# Designing a minibinder against a bacterial cupin

A phenylalanine sits in a loop near the end of the target, a bacterial cupin domain-containing protein, offering its aromatic ring to a partner. The starting design, an 88-residue minibinder, nestles against this ring and pairs its strand 4 with the target's first strand.

Target sequence: MVVEFRFAEKGAEGKLHHHPHIQSTYVKSGRFEFSVDGEKTIVKAGDSFVIPSNVVHGCVCLEPGELIDSFTPRRDDFLV

Starting binder: LPKFKSIDELAEYIKKDLEEAAKEEGIELTVEVERDGDNVILYFEDKDGKNRLTIIIDKDGEMHMVIEDFSAKFMNMLYESEFFKEVF

Modelled complex:
Amino acid sequence: MVVEFRFAEKGAEGKLHHHPHIQSTYVKSGRFEFSVDGEKTIVKAGDSFVIPSNVVHGCVCLEPGELIDSFTPRRDDFLV
Amino acid sequence: LPKFKSIDELAEYIKKDLEEAAKEEGIELTVEVERDGDNVILYFEDKDGKNRLTIIIDKDGEMHMVIEDFSAKFMNMLYESEFFKEVF
């Protein structure tokens, strides 16, 4: 599954959470401060990273932009 | 989560699930369903037009979601829905 998040303004947040899926995040545009397992990193357009299963993560938008998140394994058993 | 015989059944389940979650959160949700070739597209918007969610379901049941102008209340609706509570 792929999710695009479009952050319109500085200070908008991706709330801290965790999930069993492994997340790959690509910064399509903008600039964000990510917190991953309590470590903060500033990321910008063209950066990508992986969030391991059940690791707590969130972000703060520093410059408006878009994140593209991919989740693994696929939740693909919806169809018989 | 149930297994579905078609992407139309999957789309209908998601539509009903989010409509129910929206009622529980006090959100007036507008839903449109469109077929685009082999894809089904769900458009969700609250009454103010400020929270928008698009879900594109391909013929194999893969989903691409776009979340725009979202509020914490709108995201909480998604987090608490039966379908999405294990996704986010």

All structures and outcomes here are computed, and none is confirmed by experiment. Each design mutates the baseline, the best binder so far, and is judged against it.

## Strand 4 and the loops

What does Phe70Gln + Phe88Val do? Both loop rings touch target Phe5, with Phe70 also on target Phe7 and Phe88 on target Val3.

Prediction: A predicted gain, and this becomes the baseline. Gln70 forms a backbone hydrogen bond with target Glu9, while Val88 meets target Phe71 and bonds to His17. Smaller side chains may let these loops settle closer.

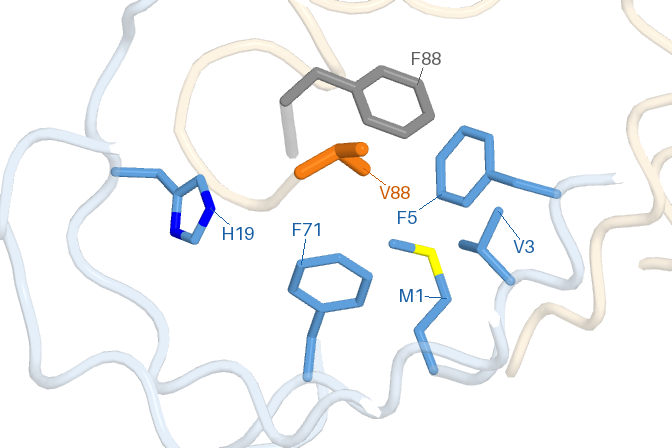
Phe88Val near target Met1, Val3, Phe5, His19 and Phe71, with the old side chain gray, the new orange and the target blue. Only one of the repeated predictions is pictured each time, with dashes for its possible hydrogen bonds; the text goes by what most predictions agree on, which may be fewer bonds.

How does Ser6Lys + Glu68Asp fare? Loop residue Ser6 grazes target Leu79, and Glu68 on strand 4 grazes target Arg6.

Prediction: No real change is expected, so the baseline stays. Lys6 finds no lasting partner, and Asp68 keeps the negative charge, forming a salt bridge with target Arg6.

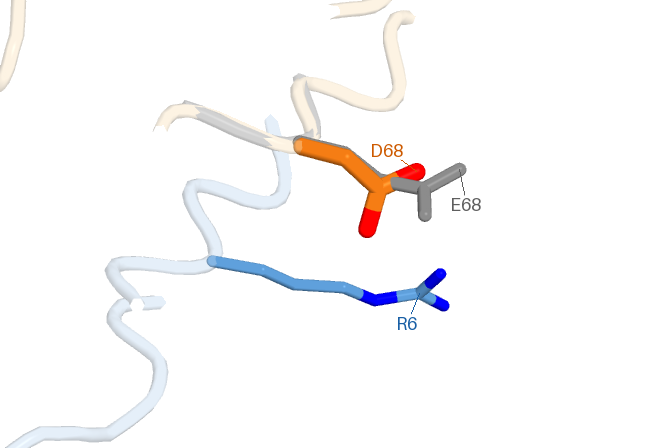
Glu68Asp beside target Arg6.

What about Met63Gln, where strand 4 rests on target Met1?

Prediction: It is expected to help and is carried forward. Gln63 still touches target Met1, and binder Lys3 and Lys5 reach target Val80. The contacts do not show why glutamine is preferred.

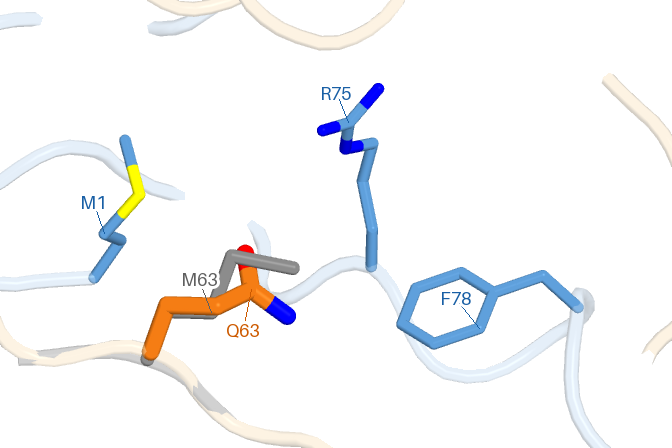
Met63Gln with target Met1, Arg75 and Phe78.

## Around target Phe78 and Arg6

What follows from Phe4Met + Leu10Ala? Loop residue Phe4 and helix 1's Leu10 both lean on target Phe78, and Phe4's backbone bonds to target Phe78 and Val80.

Prediction: The predicted loss is large. Both replacements still touch the ring and those backbone bonds survive, but smaller side chains probably enclose it less well.

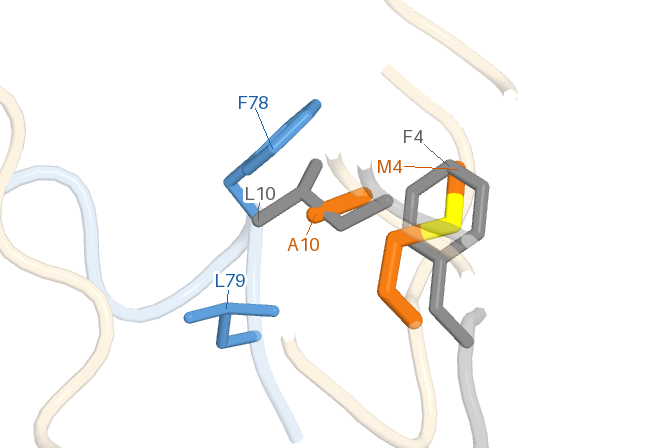
Phe4Met + Leu10Ala with target Phe78 and Leu79.

And Ala72Val + Phe83Leu, both in loops? Ala72 lies against target Ala12 and Glu13, and Phe83 against target Arg75 and Phe78.

Prediction: The pair is expected to hurt badly. Val72 has no stable contact, and Leu83 keeps a backbone bond to target Arg75 but stops packing against it. Crowding at 72 or the missing ring at 83 could be responsible.

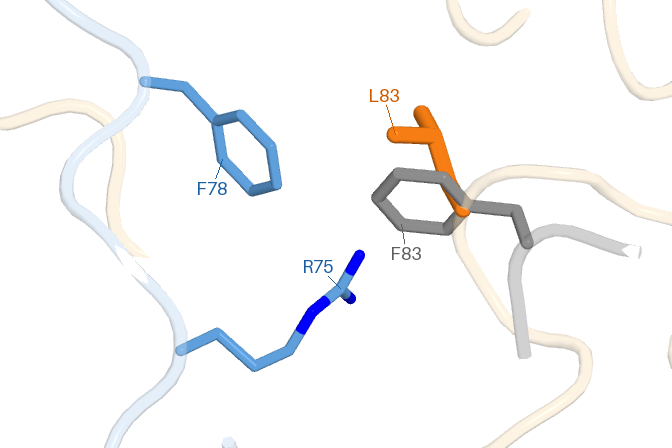
Phe83Leu with target Arg75 and Phe78.

What happens with Glu25Lys + Glu68Tyr? Glu25 in helix 1 brushes target Lys15, and Glu68 now rests on target Arg6.

Prediction: A large predicted loss. Lys25 drifts out of contact, though Tyr68 stays on the arginine. Removing acids that face positive residues is a plausible cause.

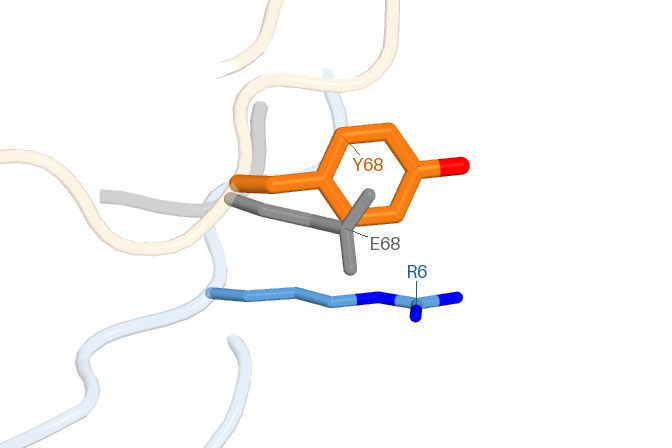
Glu68Tyr beside target Arg6.

How does Leu10Met + Glu86Asp compare? Leu10 touches target Phe78, while loop residue Glu86 skims target His19, Pro20 and His21.

Prediction: The expected result is about level, and neither mutation is kept. Met10 shifts to target Leu79 and Asp86 sits on target Pro20. Each preserves its position's chemistry, which may explain the tolerance.

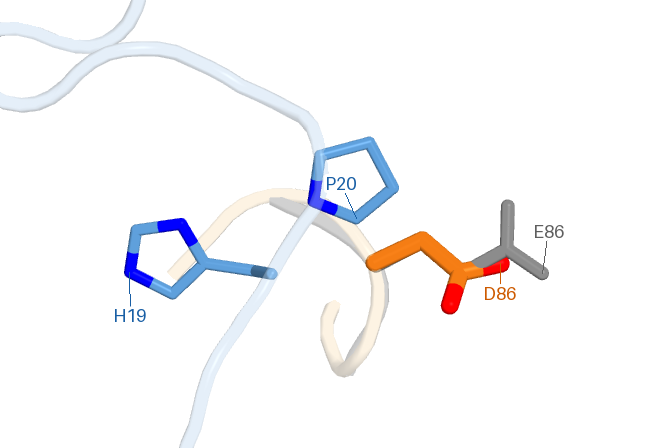
Glu86Asp with target His19 and Pro20.

## The rim of the interface

What does Asp60Glu + Asn76Ser bring? Loop residue Asp60 has a backbone bond to target Arg74, and Asn76 in helix 2 hydrogen-bonds to the backbone of target Glu13 and Lys15.

Prediction: It is expected to hurt. All these bonds disappear, leaving Glu60 glancing off target Leu79 and Ser76 off target Lys15. Serine may be too short to stand in for the amide.

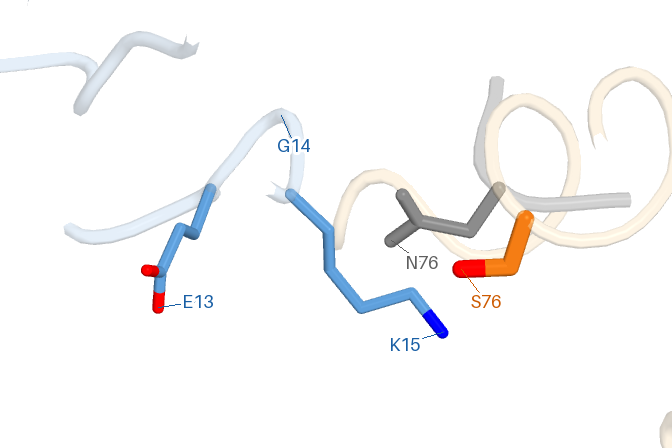
Asn76Ser with target Glu13, Gly14 and Lys15.

Where does Lys3Arg + Ser6Leu lead? In the binder's opening loop, Lys3 bonds to the backbone of target Asp77 and touches Phe78 and Val80, while Ser6 grazes target Leu79.

Prediction: To a predicted loss. Arg3 gives up target Asp77, perhaps because its broader tip fits poorly, and Leu6 adds no firm contact.

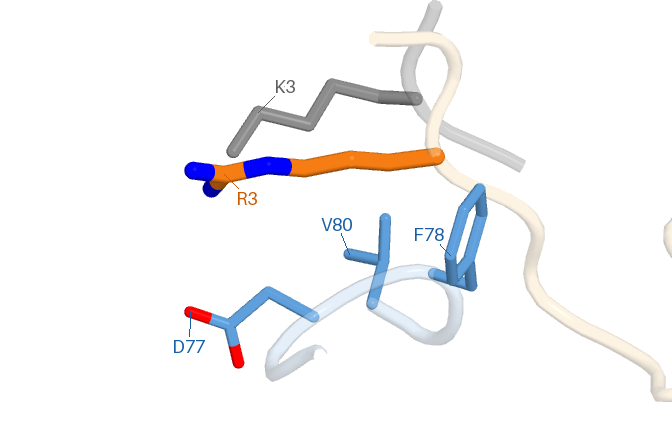
Lys3Arg with target Asp77, Phe78 and Val80.

What is the effect of Glu25Gly, given that Glu25 only brushes target Lys15?

Prediction: On its own, it is expected to hurt. Gly25 makes no lasting contact. Like lysine earlier, it removes a charge that probably attracts target Lys15, and it may also loosen helix 1.

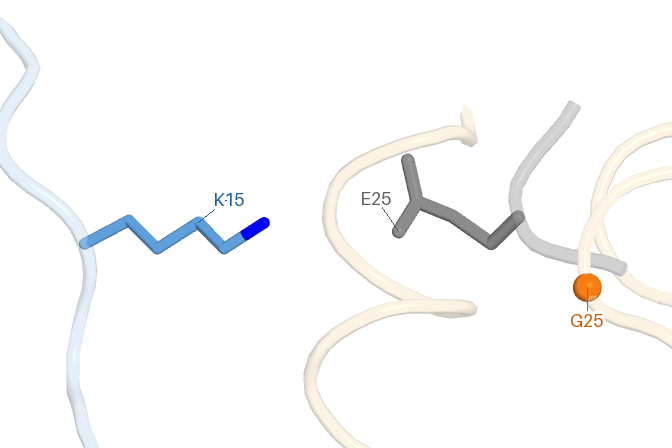
Glu25Gly near target Lys15.

How about Leu10Gln + Asp60Glu? Leu10 lies on target Phe78, and Asp60 has its backbone bond to target Arg74.

Prediction: This is a predicted loss. Glu60 forms a salt bridge with target Arg74, but Gln10 leaves the target. A polar amide likely suits the aromatic patch poorly, though either mutation could contribute.

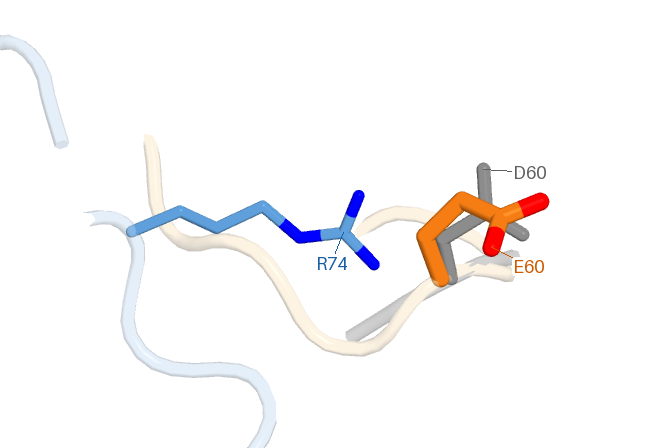
Asp60Glu beside target Arg74.

What does Ser71Leu do, at a loop position in faint contact with target Glu9, Ala12 and Glu13?

Prediction: Little difference is expected, and the baseline stands. Leu71 settles on target Glu9, apparently adding too little to matter.

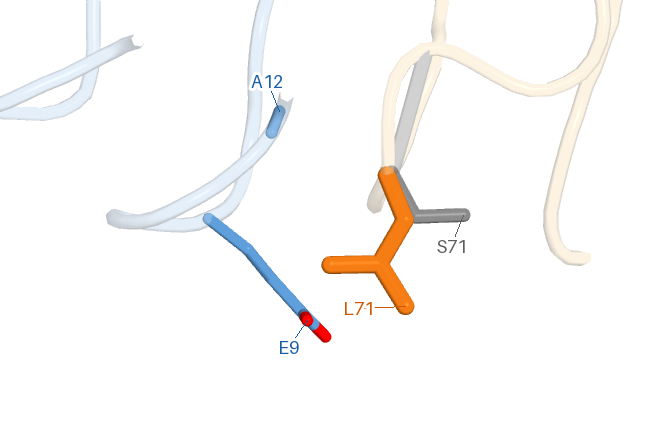
Ser71Leu with target Glu9 and Ala12.

## The paired strands and the aromatic patch

What comes of Glu62Met + Val66Thr on strand 4? Glu62 forms a salt bridge with target Arg74 and bonds to the backbone of Met1, while Val66 lies across target Glu4 and Arg6.

Prediction: A steep predicted loss. Met62 still touches the arginine but makes neither polar link, and Thr66 keeps only faint contact. Both changes may weaken the strand's hold.

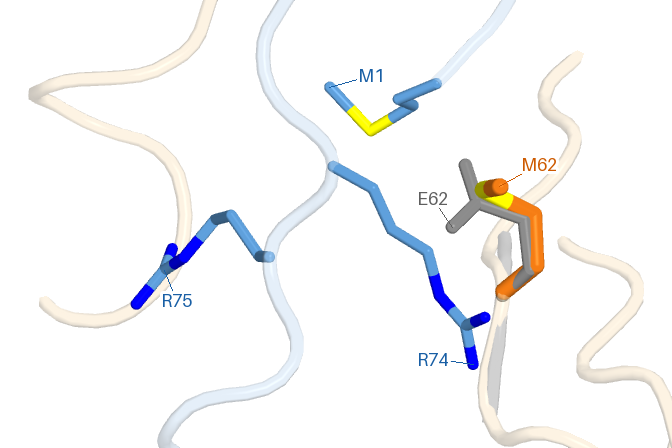
Glu62Met with target Met1, Arg74 and Arg75.

What does Leu10Arg do, at the helix position resting on target Phe78?

Prediction: This mutation alone is expected to hurt greatly. Arg10 holds no steady contact, and binder Lys3 lets go of target Asp77 and Val80. Together with the alanine, methionine and glutamine designs, this suggests a need for a sizeable nonpolar side chain.

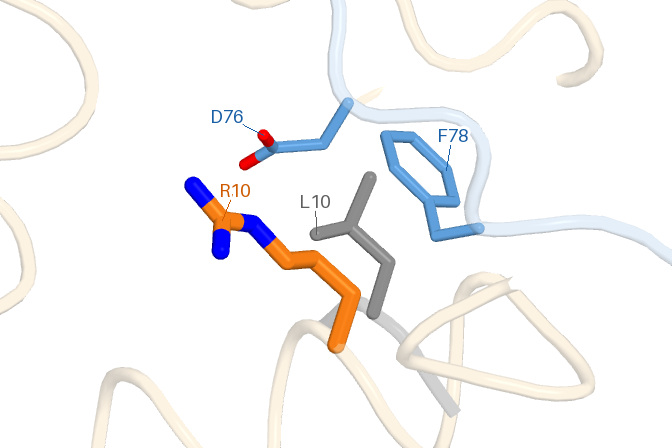
Leu10Arg with target Asp76 and Phe78.

How does Glu68Gln + Phe83Leu turn out? Glu68 rests on target Arg6, and Phe83 on target Arg75 and Phe78.

Prediction: The predicted loss is large. Gln68 only grazes its arginine, and Leu83 again stops packing on target Arg75. Both the acid and the ring may matter, but neither is tested alone.

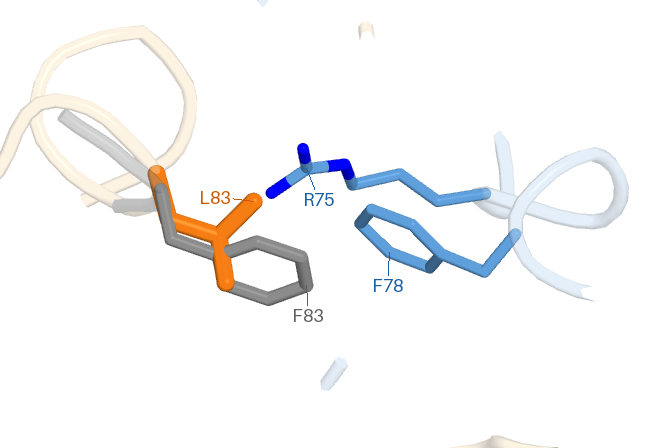
Phe83Leu beside target Arg75 and Phe78.

What about Ile67Val + Ser71Leu? Ile67 on strand 4 touches target Val3 and Phe5, with backbone bonds to Glu4 and Arg6, while Ser71 skims target Glu9, Ala12 and Glu13.

Prediction: The pair is expected to help and is kept. Val67 releases target Val3 but retains the rest, Leu71 covers target Glu9 and Ala12, and binder Leu78 reaches target Phe5. Since Ser71Leu alone is neutral, the gain points to Val67 or the combination, perhaps through a closer fit.

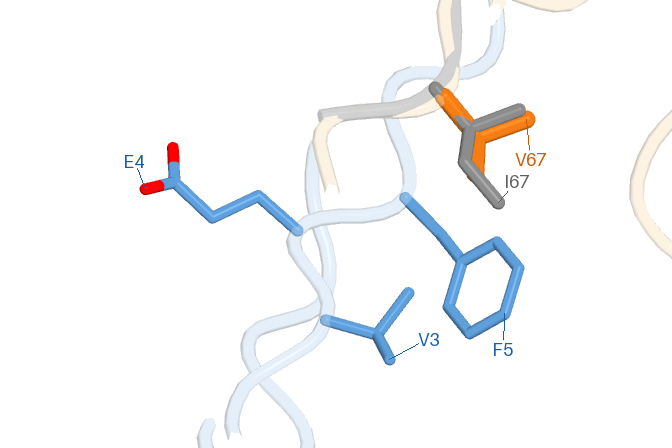
Ile67Val with target Val3, Glu4 and Phe5.

## The whole interface

The best design carries Met63Gln + Ile67Val + Phe70Gln + Ser71Leu + Phe88Val. It is a large predicted gain over the start, with a confidently modelled interface.

Final binder: LPKFKSIDELAEYIKKDLEEAAKEEGIELTVEVERDGDNVILYFEDKDGKNRLTIIIDKDGEQHMVVEDQLAKFMNMLYESEFFKEVV

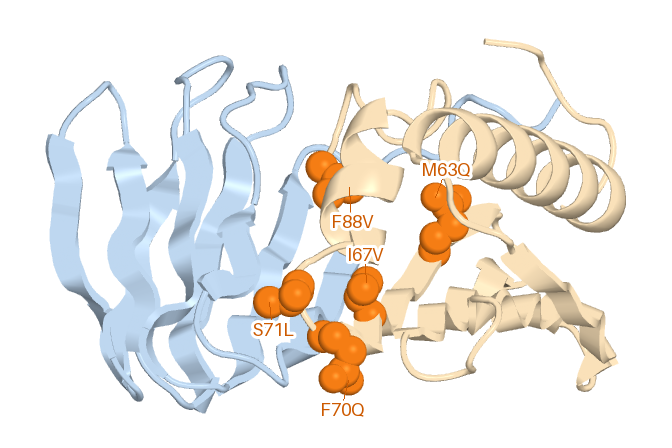
The final complex, with the target pale blue, the binder pale orange and side chains that differ from the start as orange spheres.

The predictions favor a binder whose strand 4 pairs with the target's first strand, with glutamine at 63 and valine at 66 and 67. Around target Phe78, they favor keeping binder Phe4, Phe83 and a sizeable nonpolar residue at 10. Acids at binder positions 25, 62 and 68 appear to suit target Lys15, Arg74 and Arg6, respectively, while binder Lys3 and Asn76 seem worth retaining at the rim.

In the binder's loops, the predictions favor Gln70 and Val88 together over the original rings, with a small residue likely safest at 72. They disfavor a polar or charged side chain at 10, and designs that strip away the acids or shrink the side chains surrounding target Phe78.